# Fitting a minibinder to the strands and helix of CsgE

The surface this binder covered lay on CsgE, a curli assembly and transport protein from Pseudomonas. It combined beta strands bearing phenylalanines, methionine and arginines with a neighboring helix of mixed nonpolar and polar character.

Target sequence: MIGQTMTMAGRAFYDSFASAWRDKDEDGTFTVAISERPTARLGSQVFVDYGNRRLFSMFLPPNRTLIPAIGADAAAQVYQAILDYQLAQFFGDPDLGRDEL

Starting minibinder, 93 residues: SNYPYGLPAFVNYRYKDGTYASAQAYDEDGNFVLIVESDKGPYKYVLKGLEVNLSREEIRKIIREVLAEVPPEDPEKLAKKIAKKIVEELKKQ

Here is the predicted structure of the unmutated complex.
Amino acid sequence: MIGQTMTMAGRAFYDSFASAWRDKDEDGTFTVAISERPTARLGSQVFVDYGNRRLFSMFLPPNRTLIPAIGADAAAQVYQAILDYQLAQFFGDPDLGRDEL
Amino acid sequence: SNYPYGLPAFVNYRYKDGTYASAQAYDEDGNFVLIVESDKGPYKYVLKGLEVNLSREEIRKIIREVLAEVPPEDPEKLAKKIAKKIVEELKKQ
């Protein structure tokens, strides 16, 4: 995992995501990158990228007590999205239009 | 509340041309907050005093249907379409 966070909210997301990610990807098979973009009006926006594919993007809510649960939920859903992409690539349709999370 | 675990309803949608849209919905102090982002940037739509007694998954389903229908689009138009469908679904209840 690669992380680039700038705020306490972003770090809380990263820490929770990373903890849950270790439980999902125990062998370190997949590399994801977490980044953050602070905004003036909408709060910090976090991203999770798998290579050139953005699998998760959210403006973190003002209530910071939710962020650990958001991070853990995001990790589970990103992991499943990667498995779905690996399966789609195996069958030769890597750019399927679909919901991710 | 329409968030049984306090988590936002959140959808990321990837189109076949590789472009991307996202939407998130949550309850904040009795208001329904909807943030939609597309290639044209984010838009925040607040429905003051609207109680949404739909489950998180029901809200995500409505969001997915709108995002799949007309991509890529102005996030304000997407947010208003999502809000309209949520209100329509509430009227069925």

All structures and effects described here were predicted by computer rather than measured. In each round, a script made several substitutions in the running best, and the variant was compared with that design.

## The binder's first strand and its surroundings

Round 1 paired L7W with N12V. Binder Leu7 had rested against Ala69, Ile70 and Asp73 on the target helix, while Asn12 touched target Phe56 and hydrogen-bonded to the Ser57 backbone. Predicted affinity fell sharply, and no reliable binding arrangement emerged. Valine cannot make a side-chain hydrogen bond, and tryptophan may have crowded the helix.

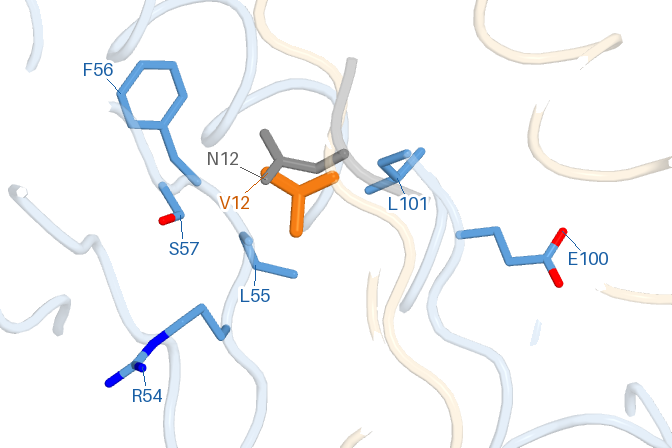
N12V near target Phe56 and Ser57, with the old side chain gray, the new one orange and target residues blue. In every panel, a dashed line is a polar contact in that particular model; a bond that most other predictions lack is treated as absent in the text.

Round 2 tried N12H, R14W and Q24Y. Besides Asn12, this replaced binder Arg14, which lay against target Arg53 and Glu100, and Gln24, which hydrogen-bonded to the target's Phe59 backbone. Predicted affinity fell. The binder's placement became uncertain, perhaps because bulky rings fitted poorly along the target strand.

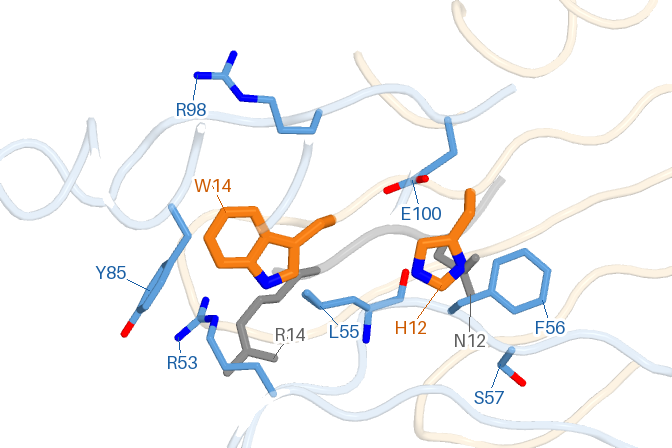
N12H and R14W with target Arg53, Phe56, Ser57 and Glu100.

Round 3 combined L7I, R14H, K16I and R60F. Binder Leu7 and Arg14 had met the target's helix and strand, respectively; Lys16 grazed target Asp95 and Gly97, and Arg60 hydrogen-bonded to target Gln77. A steep fall in predicted affinity followed, with no dependable contacts to explain it.

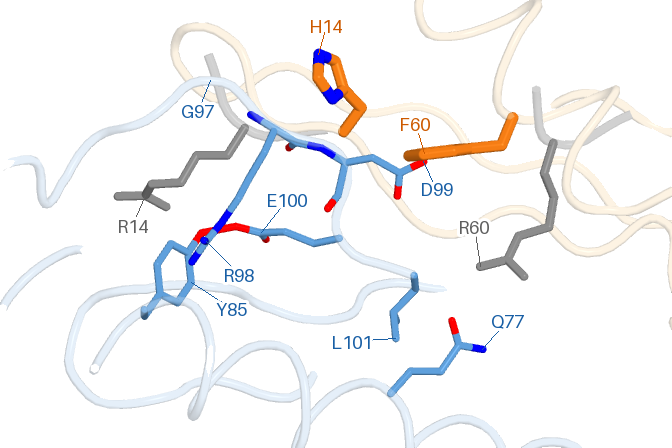
R14H and R60F with target Gln77, Arg98 and Glu100.

Round 4 brought S22P, E28L and R56Y. In the binder, Ser22 had brushed target Ser57, Glu28 touched target Pro62, and Arg56 formed a salt bridge with target Asp73. Predicted affinity fell heavily, leaving the complex poorly defined. Proline may have disrupted the binder's second strand, and tyrosine lacked the charge for that bridge.

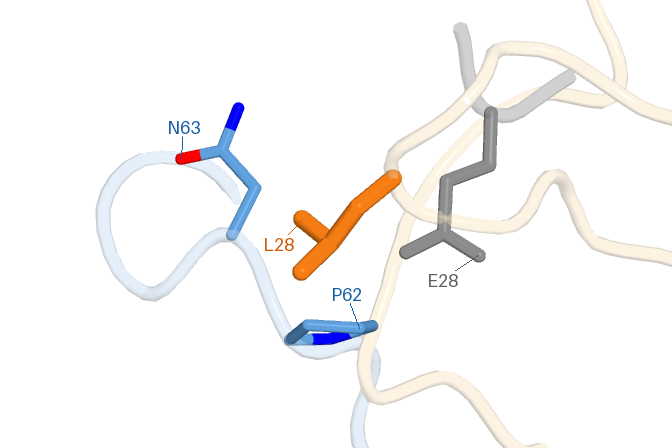
E28L beside target Pro62 and Asn63.

## Between the target's helix and strand

Round 5 made F10W and R60K. Binder Phe10 had sat against target Phe56, Met58 and Leu101, with Arg60 bonded to target Gln77. Predicted affinity held about level, and the starting design remained the running best. Trp10 contacted target Phe56, Met58 and Gln77, while Lys60 scarcely reached Gln77, suggesting room for a larger ring and little dependence on the old hydrogen bond.

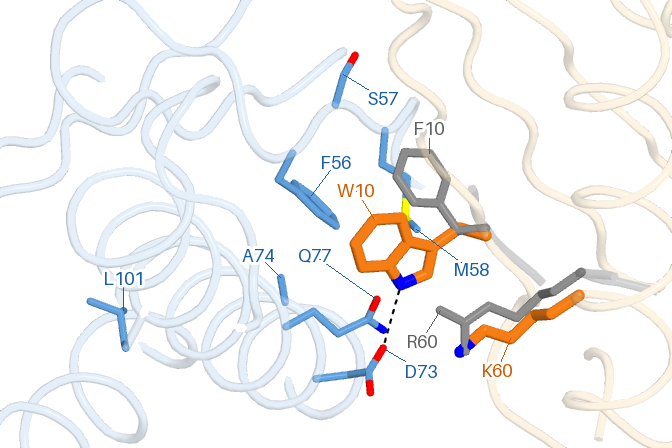
F10W and R60K with target Phe56, Met58 and Gln77.

In round 6, P8L and F10M replaced binder Pro8, nestled against target Met58 and Ile70, and Phe10, which shared Met58. Predicted affinity fell. Met10 kept the old ring's partners, but Leu8 made no lasting contact, and binder Leu7 lost target Ala69 and Asp73. Proline's rigid ring had probably helped hold this loop against the helix.

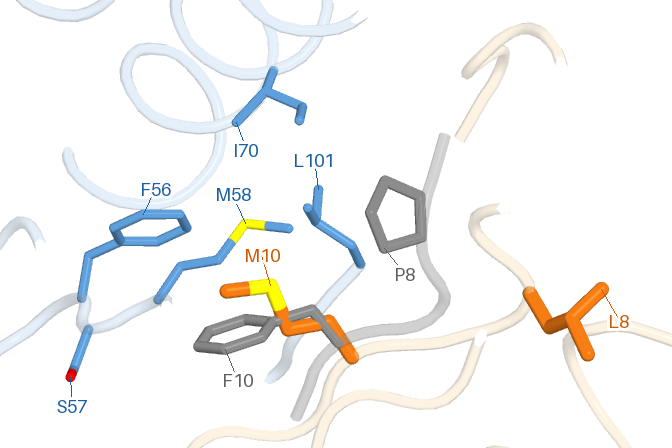
P8L and F10M with target Phe56, Met58 and Ile70.

Round 7 applied L7Q to the helix-facing leucine and V11H to a valine that had skimmed target Asp99 and Leu101. The fall in predicted affinity was large, and the binder could not be placed reliably. A polar amide may have suited the target's nonpolar Ala69 and Ile70 poorly, though the histidine could also have contributed.

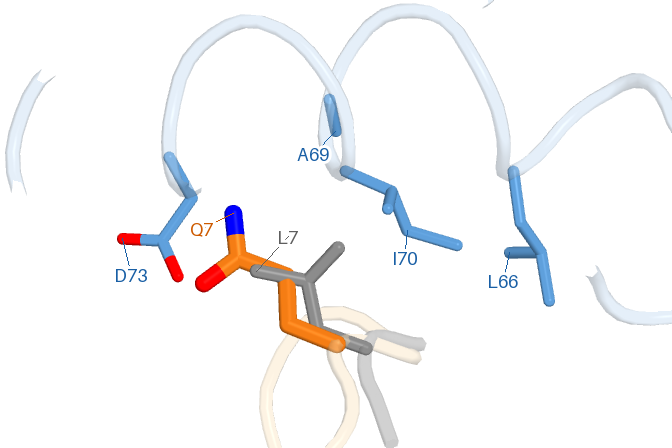
L7Q with target Leu66, Ala69, Ile70 and Asp73.

Round 8 introduced G6V, F10S, Q24L and I35Y. Binder Gly6 had lightly touched target Leu66, Phe10 covered target Phe56 and Met58, and Gln24 and Ile35 both met target Phe59. Predicted affinity fell far below the running best's. No trustworthy arrangement remained; losing the hydrogen-bonding amide of Gln24 was one of several possible causes.

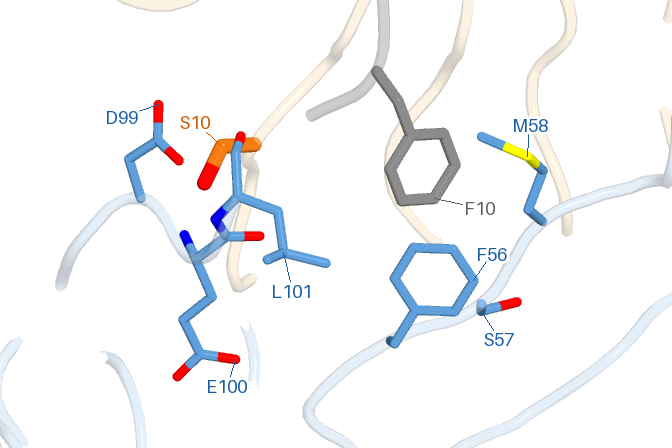
F10S with target Phe56, Met58 and Leu101.

Round 9 tested L7A, P42V and R64N. Binder Leu7 had leaned on the target helix, Pro42 touched target Leu42 and Phe59, and Arg64 made a salt bridge to target Asp99. With predicted affinity essentially unchanged, the variant was set aside. Val42 kept proline's partners, Ala7 only brushed the helix, and Asn64 had no steady contact. The Asp99 bridge seemed dispensable, although a new bond from binder Arg14 to the target's Arg54 backbone may have compensated.

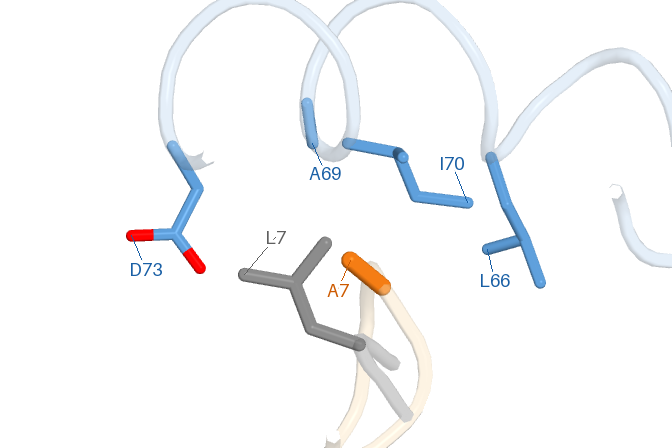
L7A with target Leu66, Ala69 and Ile70.

## The target strand from Arg53 onward, and the nearby helix

Round 10 joined R14T with Y20M. Binder Arg14 had sat close to the like-charged target Arg53, and Tyr20 lay against target Arg54. Predicted affinity rose, making this the running best. Met20 retained the Arg54 contact, while Thr14 merely grazed target Arg98. Relief of charge repulsion was a likely reason, though neither substitution was tested alone.

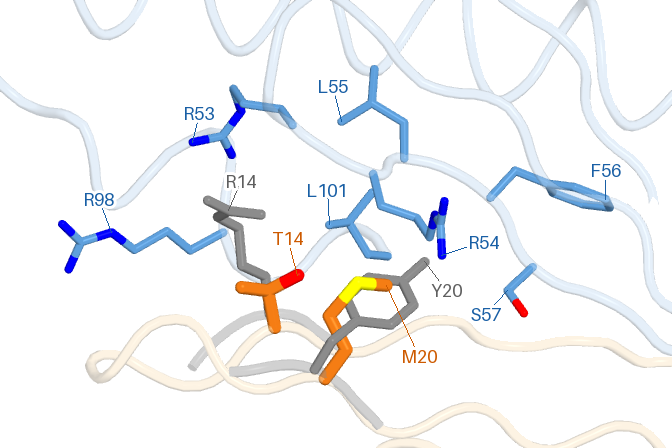
R14T and Y20M with target Arg53, Arg54 and Arg98.

Round 11 added L7M, Y15Q and M20F. Binder Leu7 had been touching target Ala69 and Asp73, Tyr15 had no regular partner, and Met20 reached only target Arg54. Predicted affinity rose, and all three were carried forward.

The binder shifted, with Phe20 lying along target Arg54, Leu55, Phe56 and Ser57, and Met7 against target Ala69 and Ile70. The binder's Gln15 backbone hydrogen-bonded to target Arg53, and its Thr14 to the target's Arg54 backbone. The broad ring and new bonds plausibly worked together to seat the binder along the strand.

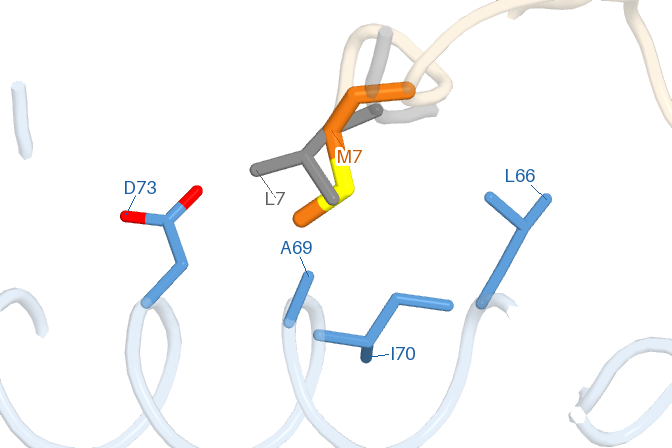
L7M with target Ala69, Ile70 and Asp73.

Round 12 comprised F20M, R56K and K77E. Binder Phe20 had spanned the target strand, Arg56 paired with target Asp73, and Lys77 had no steady partner. This time predicted affinity fell sharply. Lys56 kept the salt bridge and Glu77 stayed unengaged, but Met20 reached only target Arg54, and the shifted binder lost the hydrogen bonds from Thr14 and Gln15. Methionine had served in the earlier arrangement, but the newer one apparently depended on the ring.

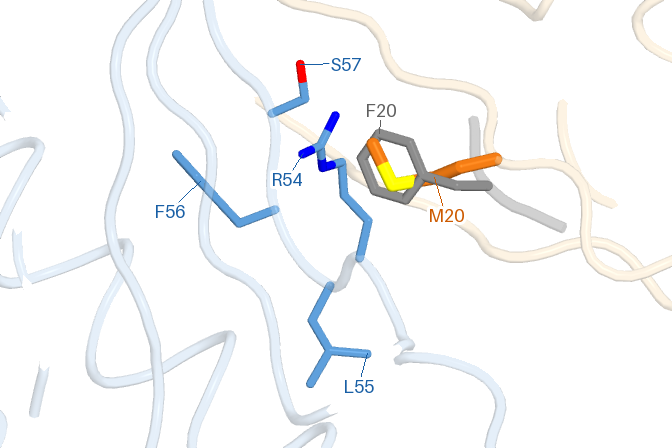
F20M with target Arg54, Leu55, Phe56 and Ser57.

Round 13 made S1V, M7W, Q15E and R64Q. Binder Ser1 had grazed target Pro62, Met7 touched target Ala69 and Ile70, Gln15 bonded to target Arg53, and Arg64 no longer had a stable partner. Predicted affinity fell a long way. Glu15 kept the backbone bond, Val1 and Gln64 made no lasting contacts, and Trp7 only skimmed target Leu66. As in round 1, tryptophan may have been too bulky for the helix surface.

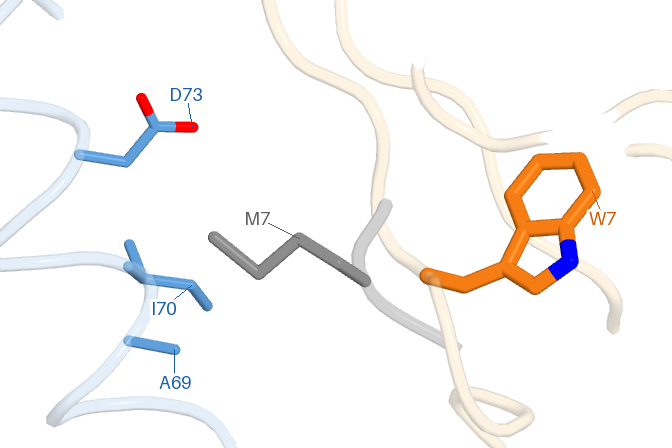
M7W with target Ala69, Ile70 and Asp73.

In round 14 came F20H, S22I and P42E. Binder Phe20 had covered the target strand, Ser22 brushed target Ser57, and Pro42 met target Leu42 and Phe59. The result was a large fall in predicted affinity and an uncertain complex. Smaller, more polar histidine may have replaced phenylalanine poorly, or branched isoleucine may have crowded the strand.

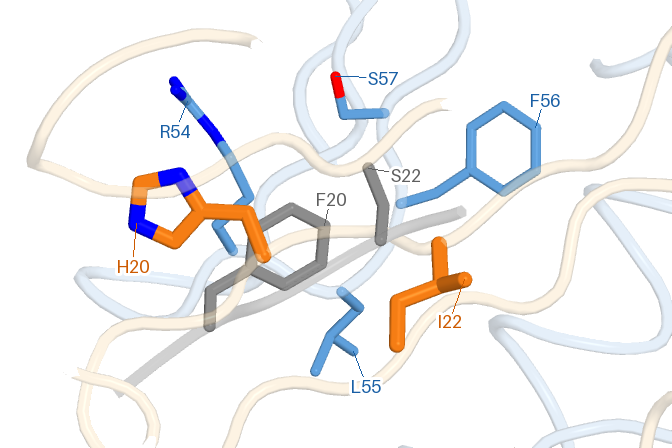
F20H and S22I with target Arg54 through Ser57.

Round 15 combined T14D, K16W, G18W and I35H. Binder Thr14 had bonded to the target's Arg54 backbone, Lys16 and Gly18 lay by target Arg53, and Ile35 touched target Leu42 and Phe59. Predicted affinity fell steeply, with no credible placement. Aspartate might have complemented the nearby arginines, but added bulk or lost nonpolar packing could have outweighed that.

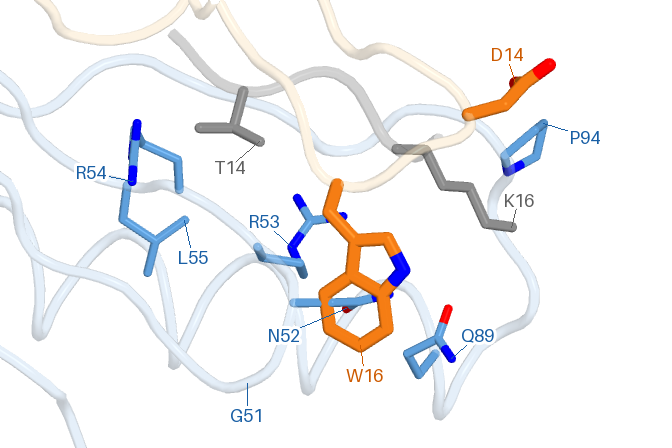
T14D and K16W with target Arg53, Arg54, Leu55 and Pro94.

## Around target Phe59 and Arg37

Round 16 tried E37L, K44R, R60H and R64K. Binder Glu37 had formed a salt bridge with target Arg37 and hydrogen bonds with target Gln45 and Ser57. Binder Lys44 and Arg60 had just reached target Leu42 and Gln77, respectively, while Arg64 was unengaged. Predicted affinity fell greatly, and the contacts could not be trusted. Leaving target Arg37 without its acidic partner was one possible cost.

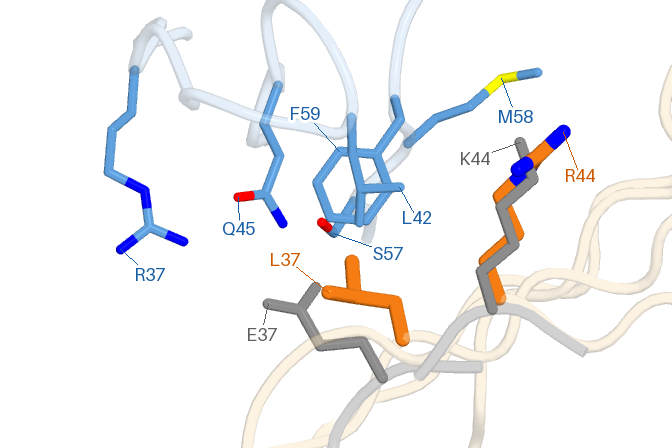
E37L and K44R with target Arg37, Leu42, Gln45 and Ser57.

Round 17 introduced Y3F, P4I and Q24I. Binder Tyr3 and Gln24 had each hydrogen-bonded to the target's Phe59 backbone, whereas Pro4 made no consistent contact. Again predicted affinity fell sharply, without a clear binding arrangement. Removing the hydroxyl and amide may have left target backbone groups unsatisfied.

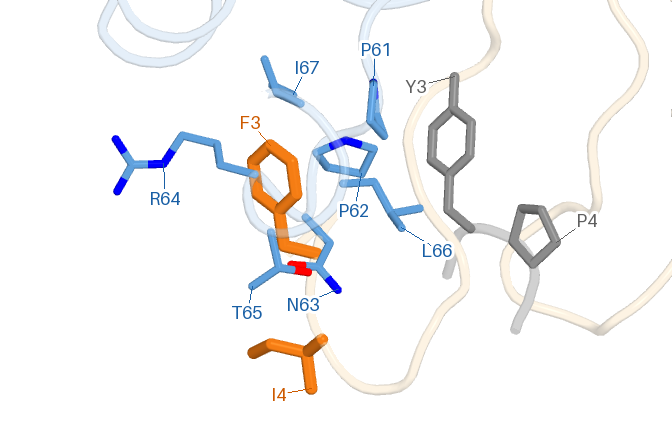
Y3F and P4I with target Pro61, Pro62 and Leu66.

Round 18 brought F10T, Y13K, E37V and P42E. Binder Phe10 had contacted target Phe56, Met58 and the helix; Tyr13 had no steady partner; Glu37 paired with target Arg37; and Pro42 touched target Leu42 and Phe59. Predicted affinity rose, and the variant became the running best.

Binder Glu42 took over the salt bridge to target Arg37 while still touching Phe59. Val37 made only glancing contacts, and Lys13 no lasting ones. Thr10 stayed against target Met58 and, along with binder Asn12, hydrogen-bonded to target Gln77, while binder Ser22 bonded to the target's Ser57 backbone. Relocating the acid may have worked better than removing it (round 16) or adding another (round 14), though other substitutions accompanied each case.

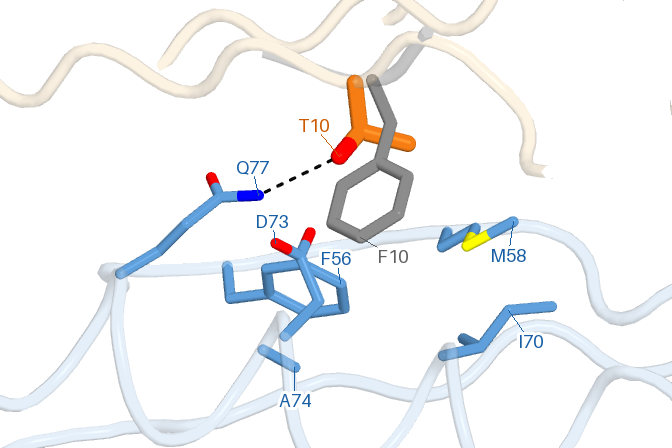
F10T with target Phe56, Met58 and Gln77.

## What the CsgE surface asks of a binder

The round 18 design was the best overall, with predicted affinity far above the start's. It carried L7M, F10T, Y13K, R14T, Y15Q, Y20F, E37V and P42E.

Final sequence: SNYPYGMPATVNKTQKDGTFASAQAYDEDGNFVLIVVSDKGEYKYVLKGLEVNLSREEIRKIIREVLAEVPPEDPEKLAKKIAKKIVEELKKQ

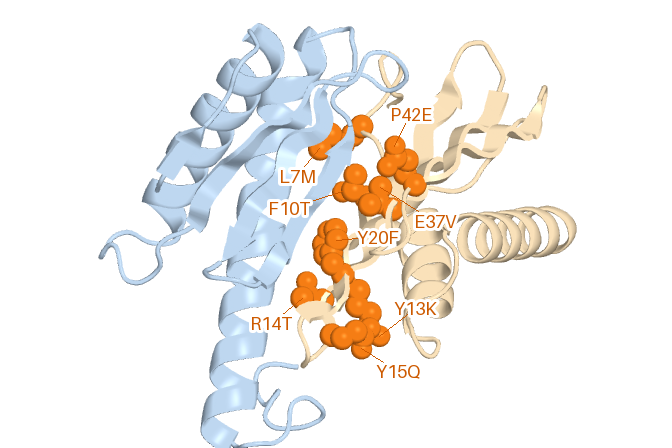
The final complex, with the target pale blue, the binder pale orange and side chains that differ from the start as orange spheres.

The predictions favored a binder that followed the target strand from Arg53 to Phe59, offering its backbone neutral polar side chains: Asn12, Thr14, Ser22 and Gln24. Nonpolar packing came from binder Phe20 along that strand, Ile35 at target Phe59, and Pro8 at target Met58 and Ile70. Toward the helix, the favored design had flexible Met7 and hydrogen-bonding Thr10, although alanine at 7 and aromatic rings at 10 were tolerated. Binder Glu42 and Arg56 supplied opposite charges for target Arg37 and Asp73.

Because substitutions always came in groups, the cautions remained inferences. The predictions leaned against tryptophan at binder position 7, a positive charge beside target Arg53, proline within the second strand, leaving target Arg37 unpaired, and trading backbone-binding polar groups for greasy or bulky ones.